The starting design is a nanobody that sits against a largely helical patch of its target, 5-carboxymethyl-2-hydroxymuconate isomerase from Budvicia aquatica. All structures and binding effects described here are computed, not measured.

Target: MPHIHISFTPNLPAQDNLETFALNLHHAISPVVASGVENFKSYILPLNRIVFGSNDKEKALLRIDIRMYAGRSDEVKQQVAEIIINEAKKLFTDASCTTPTEISVEVRDIEKENSHSALIND

Starting nanobody: EVQLVESGGGLVQPGGSLRLSCAASGGTFSEGWMGWFRQAPGKEREFVAAIILKTGYTAYADSVKGRFTISADNSKNTAYLQMNSLKPEDTAVYYCAKESKSGDVDWGQGTLVTVSS

Predicted structure:
Amino acid sequence: MPHIHISFTPNLPAQDNLETFALNLHHAISPVVASGVENFKSYILPLNRIVFGSNDKEKALLRIDIRMYAGRSDEVKQQVAEIIINEAKKLFTDASCTTPTEISVEVRDIEKENSHSALIND
Amino acid sequence: EVQLVESGGGLVQPGGSLRLSCAASGGTFSEGWMGWFRQAPGKEREFVAAIILKTGYTAYADSVKGRFTISADNSKNTAYLQMNSLKPEDTAVYYCAKESKSGDVDWGQGTLVTVSS
Repeated sequence: MPHIHISFTPNLPAQDNLETFALNLHHAISPVVASGVENFKSYILPLNRIVFGSNDKEKALLRIDIRMYAGRSDEVKQQVAEIIINEAKKLFTDASCTTPTEISVEVRDIEKENSHSALIND
Repeated sequence: EVQLVESGGGLVQPGGSLRLSCAASGGTFSEGWMGWFRQAPGKEREFVAAIILKTGYTAYADSVKGRFTISADNSKNTAYLQMNSLKPEDTAVYYCAKESKSGDVDWGQGTLVTVSS
């Protein structure tokens, strides 16, 4: 059950495209991790305030955290991180996207026995 | 559940070509993705290529881009992996995989590809 948290700063260019970006991630990652697309959830999280280091530079941040059931190798996790970085770069190919932007990605495990869910009105 | 039968594996020289086939039965072929994974001795199973059956959208591992081509023939419920410019590093058991409607993944038994002089 992959969970993707997409956190971004208010000054992020192309933020109107983040839902399409998330859908593209679902399709691109699904076969690589051998999990069906319907198992993916993405959470788009606007950030109100942010502090970078010494807070003397203005830049945008796009942070992607993906959590998947444990058992996948470091190699698979590296492939997932590369997919996320490459898809995220596509958001900023327009020449009007001039704001310095940091893309940050982390891949983490979920312990399956600690993950529970239910469906309501299914 | 979908049953998957791979074929087309074998021994080939470096620089050679092979075409793998995966025939699917016992389910709805036209939905989800279908793809290929491989497992070399002493290594973990890794993604090779996939195709979204409705749209024809394809994805490839970086290590095979430009050399391998995945395709599907919905009328035959079959996916194909055309492997060109084969290298010794491509030696592995190749597994067909198909996304089921429930979000699980069905696997074939595997077919051995050996790239050696």

Residues are numbered sequentially along each chain, not by an antibody scheme. Binder W33, F37, F47, A50, V105 and W107 cover the target's stretch from S30 to S35, while E99 and G103 in CDR3 hydrogen bond to the segment that follows. In the framework, E44 hydrogen bonds to target S73, and E46 and D62 lie near the like charges of target E75 and E82.

## Design 1: W33Y+E99N

Binder W33, in CDR1, hydrogen bonds to target S30 and rests against S30, P31 and A34. Binder E99 lies against target G36 and bonds to the backbone of V37. Changing them to tyrosine and asparagine gives a predicted loss. No reliable pose emerges, and either shorter side chain could be responsible.

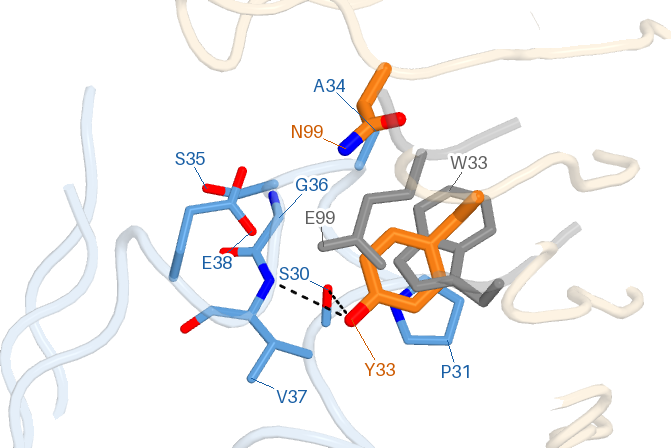
W33Y+E99N near target S30, P31, G36 and V37, with old side chains gray, new ones orange and target residues blue. In every panel, a dashed line is a polar contact in that particular model; only those that persist from model to model count as bonds in the text.

## Design 2: W33H

Histidine alone replaces the tryptophan covering target S30, P31 and A34. The design ranks worse, and its placement is uncertain. Histidine can still donate a hydrogen bond, so the broad indole surface is probably what it lacks.

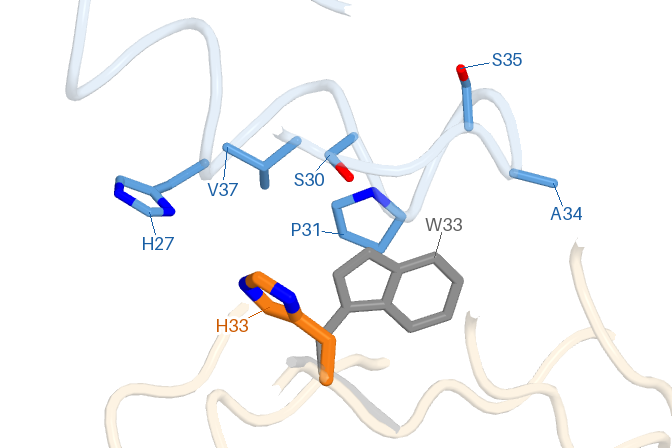
W33H, laid onto the earlier pose, beside target S30, P31 and A34.

## Design 3: W33F+E99T

The same tryptophan becomes phenylalanine, and E99, the partner of target G36 and V37, becomes threonine. The predicted effect is negative, again without a dependable pose. Phenylalanine has no hydrogen-bond donor in its ring and threonine has little reach, but their effects cannot be separated.

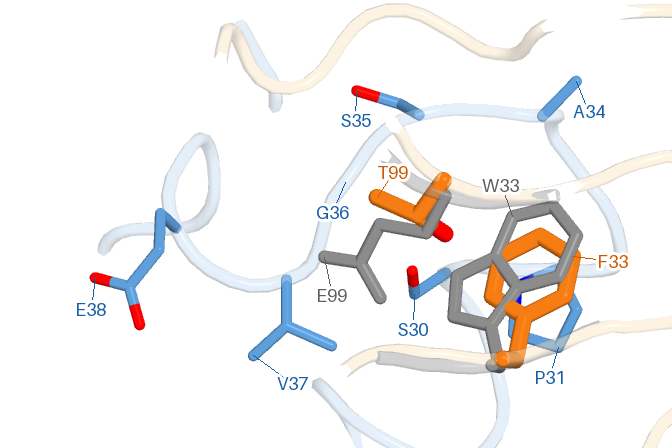
W33F+E99T, laid onto the earlier pose, near target S30, P31, G36 and V37.

## Design 4: E99G+G103R

E99 loses the side chain that reaches target V37. Arginine replaces G103, whose backbone hydrogen bonds to target G36 and N39. This is a poorer predicted binder, with no settled position on the target. Glycine may allow a close backbone approach that arginine hinders, although removing the glutamate could also explain the result.

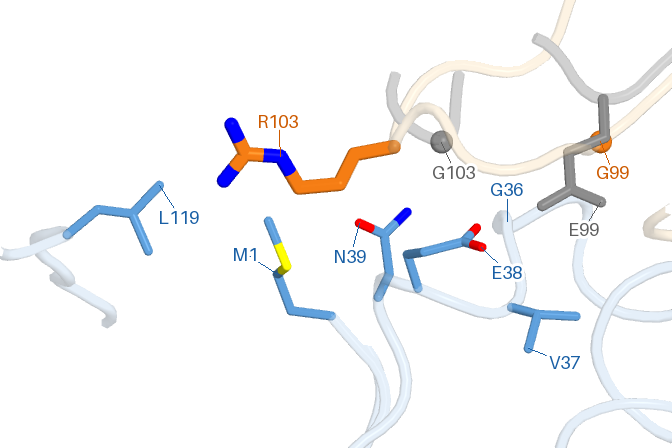
E99G+G103R near target G36, V37, E38 and N39.

## Design 5: T58K+S100R

T58 in CDR2 and S100 in CDR3, neither in steady contact with the target, become positively charged. The pair comes out ahead in the prediction and becomes the working design. Neither new residue makes a lasting contact, and binder V105 loses its packing against target A34. The contacts do not explain the gain, though added positive charge might suit a site containing several glutamates.

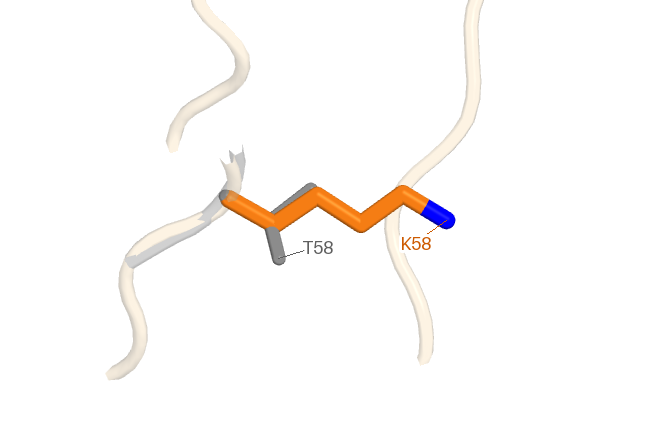
T58K, with the old binder laid onto the new pose and no target residue near enough to draw.

## Design 6: S30R+I52Y

The binder's own S30, in CDR1, has no steady target contact, and I52 in CDR2 only grazes target H27. Replacing them with arginine and tyrosine brings a large predicted gain, and both join the working design. Y52 hydrogen bonds to the backbone of target H27 and packs against H27 and P31, while R30 finds no regular partner. The ring and hydroxyl offer a likely explanation, but this design does not isolate them.

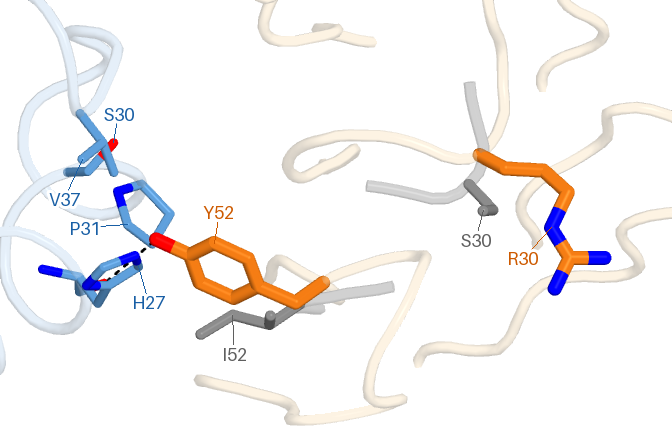
S30R+I52Y, with target H27, S30, P31 and V37.

## Design 7: W33S+K101Y

Serine replaces the tryptophan over target S30, P31 and A34, and tyrosine replaces K101, which just brushes target E38. The design ranks far worse and cannot be placed with confidence. Losing the indole would fit the earlier results, although K101Y may contribute.

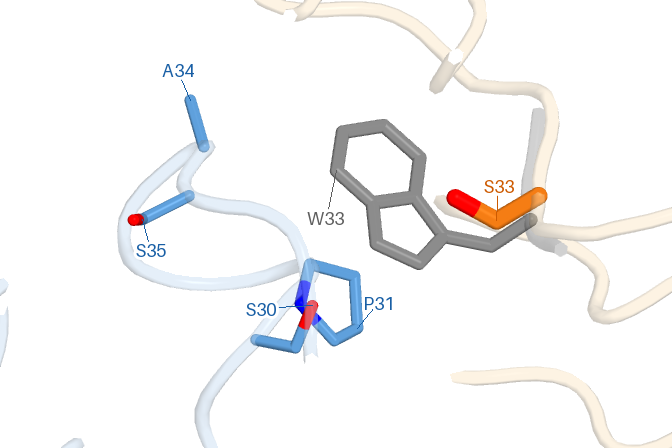
W33S, laid onto the earlier pose, beside target S30, P31 and A34.

## Design 8: E31T

Binder E31, in CDR1, makes no steady contact with the target. With threonine there, the nanobody is a better predicted binder, and the mutation is carried forward. T31 has no lasting contact either, so any benefit is presumably indirect, perhaps through loop shape or reduced negative charge.

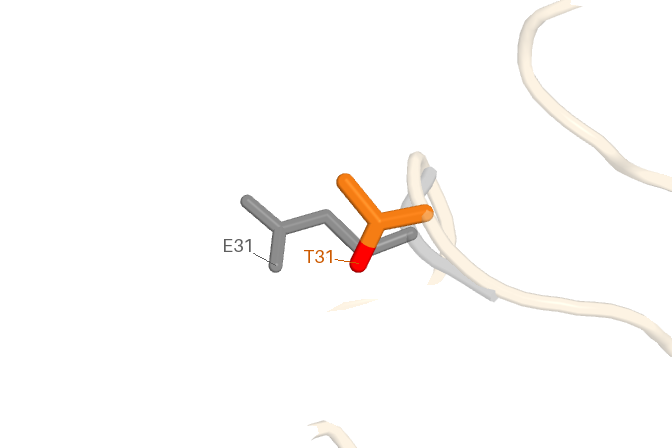
E31T, with no target residue near enough to draw.

## Design 9: A50G

Binder A50, in CDR2, sits against target P31, and glycine removes its methyl group. The predicted loss is large, and the pose becomes uncertain. That small side chain probably fills space beside the proline ring, and glycine may also loosen the binder's backbone.

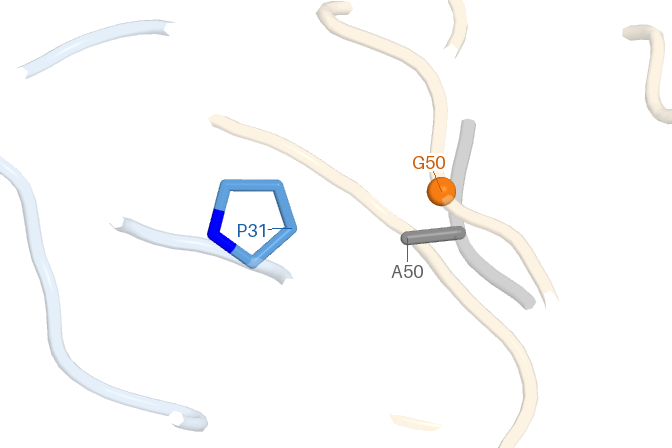
A50G beside target P31.

## Design 10: Y52T

Threonine replaces the tyrosine that bonds to target H27 and lies against H27 and P31. The design comes out behind in the prediction. T52 makes no steady contact, and binder Y57 loses the packing against H27 that it has in the working design. This single mutation shows that the tyrosine matters, probably both through its own reach and by supporting Y57.

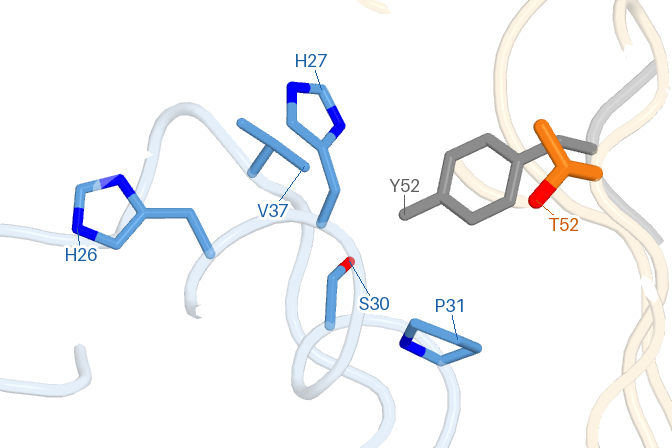
Y52T near target H27, S30 and P31.

## Design 11: Y52I+E99N

Position 52 returns to isoleucine, in place of the tyrosine on target H27 and P31, and asparagine replaces E99 beside target G36 and V37. The predicted effect is strongly negative, with no trustworthy pose. Isoleucine is compatible with a pose in the starting design, which suggests that E99N adds to the damage.

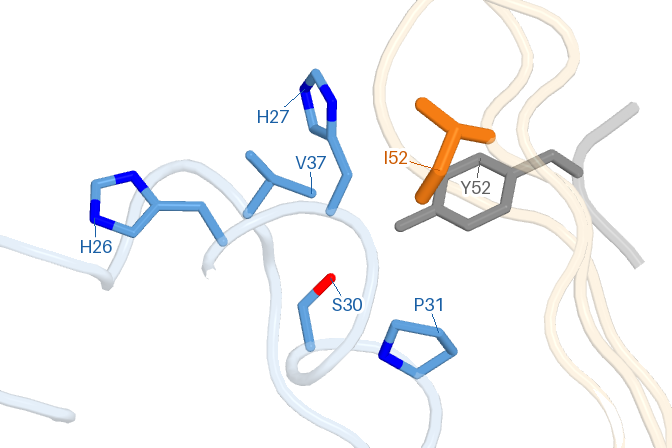
Y52I near target H27, S30 and P31.

## Design 12: Y52R+S102G

Arginine replaces the tyrosine at target H27 and P31, and glycine replaces S102, which lightly touches target E38 and N39. The design ranks worse. R52 still packs against H27 but lacks the hydrogen bond and the P31 contact, and Y57 loses its hold on H27. G102 keeps its marginal contacts. Length alone seems not to substitute for the ring, though S102G may share the cost.

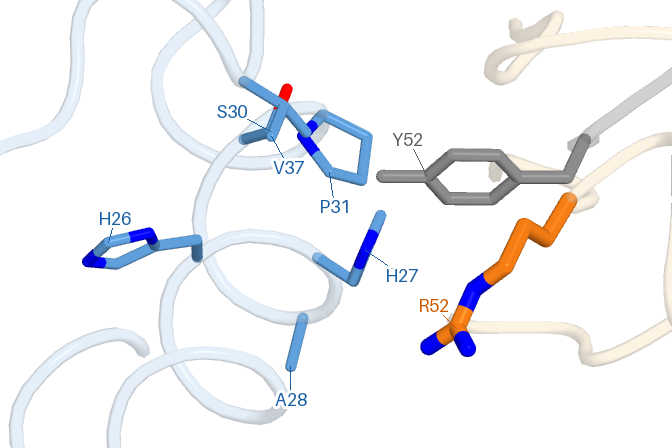
Y52R near target H27, S30 and P31.

## Design 13: Y52E+K101N

Y52, the partner of target H27 and P31, becomes glutamate, and K101, at the fringe of target E38, becomes asparagine. The result is a predicted loss. E52 has no steady contact, Y57 again leaves H27, and N101 still grazes E38. Binder E46 is no longer close to target E75, but any relief of repulsion is apparently outweighed by the lost packing or the reduced positive charge.

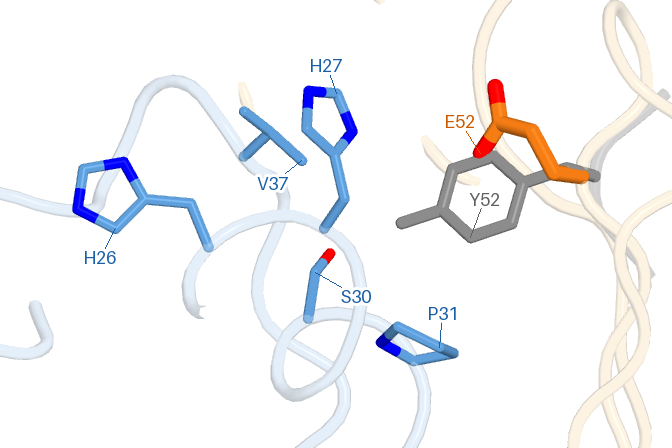
Y52E near target H27, S30 and P31.

## Design 14: W33R

Arginine alone replaces the tryptophan against target S30, P31 and A34. The design is a much poorer predicted binder, with no reliable pose. Arginine is large and donates hydrogen bonds, but a flexible, charged chain probably covers proline and alanine less well than a rigid indole.

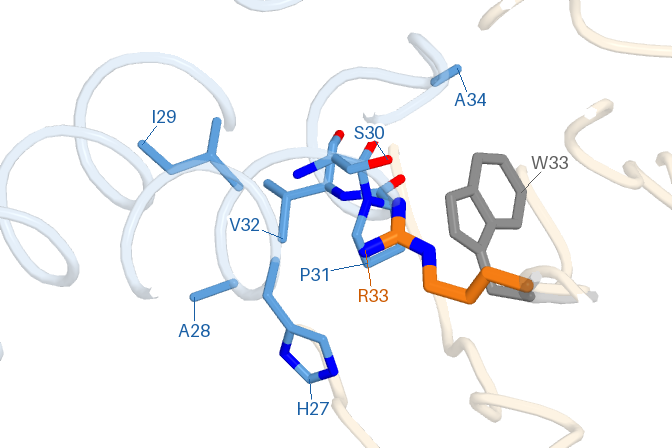
W33R, laid onto the earlier pose, near target S30, P31 and A34.

## Design 15: A50S+Y52S

Serines replace A50, against target P31, and Y52, against target H27 and P31. The pair comes out far behind in the prediction. S50 still touches P31 and V105 regains target A34, but S52 makes no steady contact and Y57 loses H27. Besides the missing ring, a polar hydroxyl beside the proline may be costly.

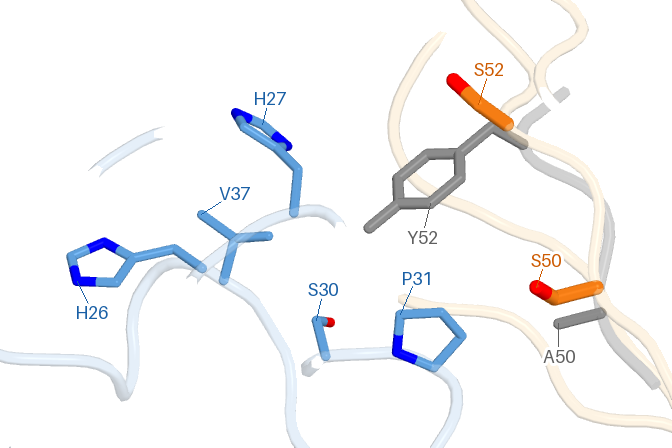
A50S+Y52S near target H27, S30 and P31.

## Design 16: S102A

Alanine removes the hydroxyl from binder S102, which only skims target E38 and N39. The predicted effect is negative, and the working design stands. A102 makes the same faint contacts, so they do not explain the loss.

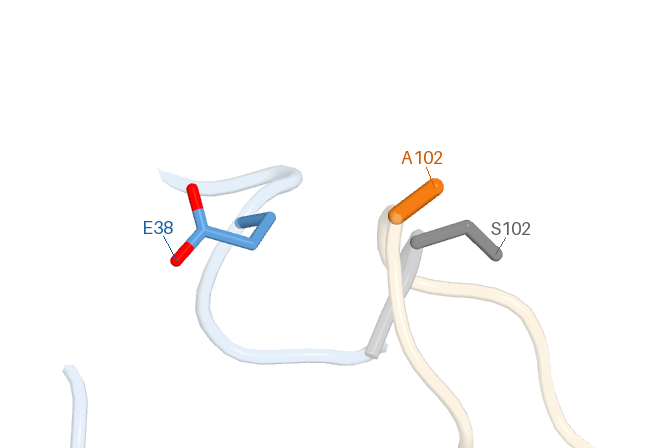
S102A beside target E38.

## What the target favors

The best design is design 8, carrying S30R+E31T+I52Y+T58K+S100R. It ranks far better than the start as a predicted binder, and its modelled interface is confident.

Final nanobody: EVQLVESGGGLVQPGGSLRLSCAASGGTFRTGWMGWFRQAPGKEREFVAAIYLKTGYKAYADSVKGRFTISADNSKNTAYLQMNSLKPEDTAVYYCAKERKSGDVDWGQGTLVTVSS

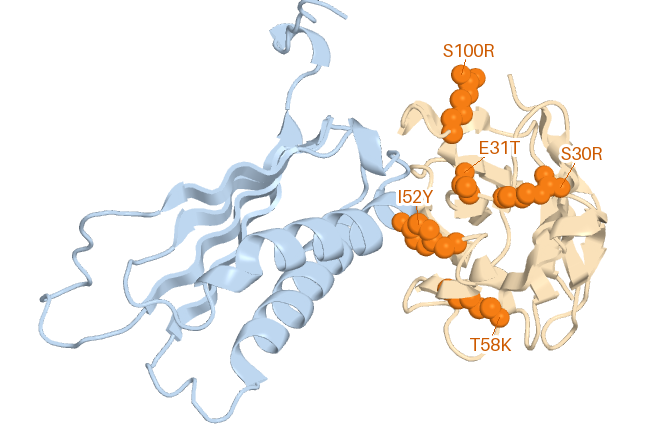
The final complex, with the target pale blue, the binder pale orange and side chains that differ from the start as orange spheres.

The predictions favor aromatic and nonpolar cover over the target's stretch from H27 to A34. Binder position 33 prefers tryptophan, position 50 the small nonpolar alanine, and position 52 a tyrosine that combines packing with a hydrogen bond. Y57 adds cover on target H27, F47 on P31 and V32, and F37 and W107 on A34, though these four are not varied.

Hydrogen bonds surround this core, from binder E99 and G103 to target G36, V37 and N39, from E44 to target S73, and from the Y60 backbone to target Q79. Keeping E99 and G103 is the safer choice, although neither is mutated alone. Outside the contacts, the favored mutations make the binder more positive, but charge is only a possible cause.

The predictions argue against smaller or charged replacements for binder W33 and Y52, against glycine at position 50, and against alanine at position 102.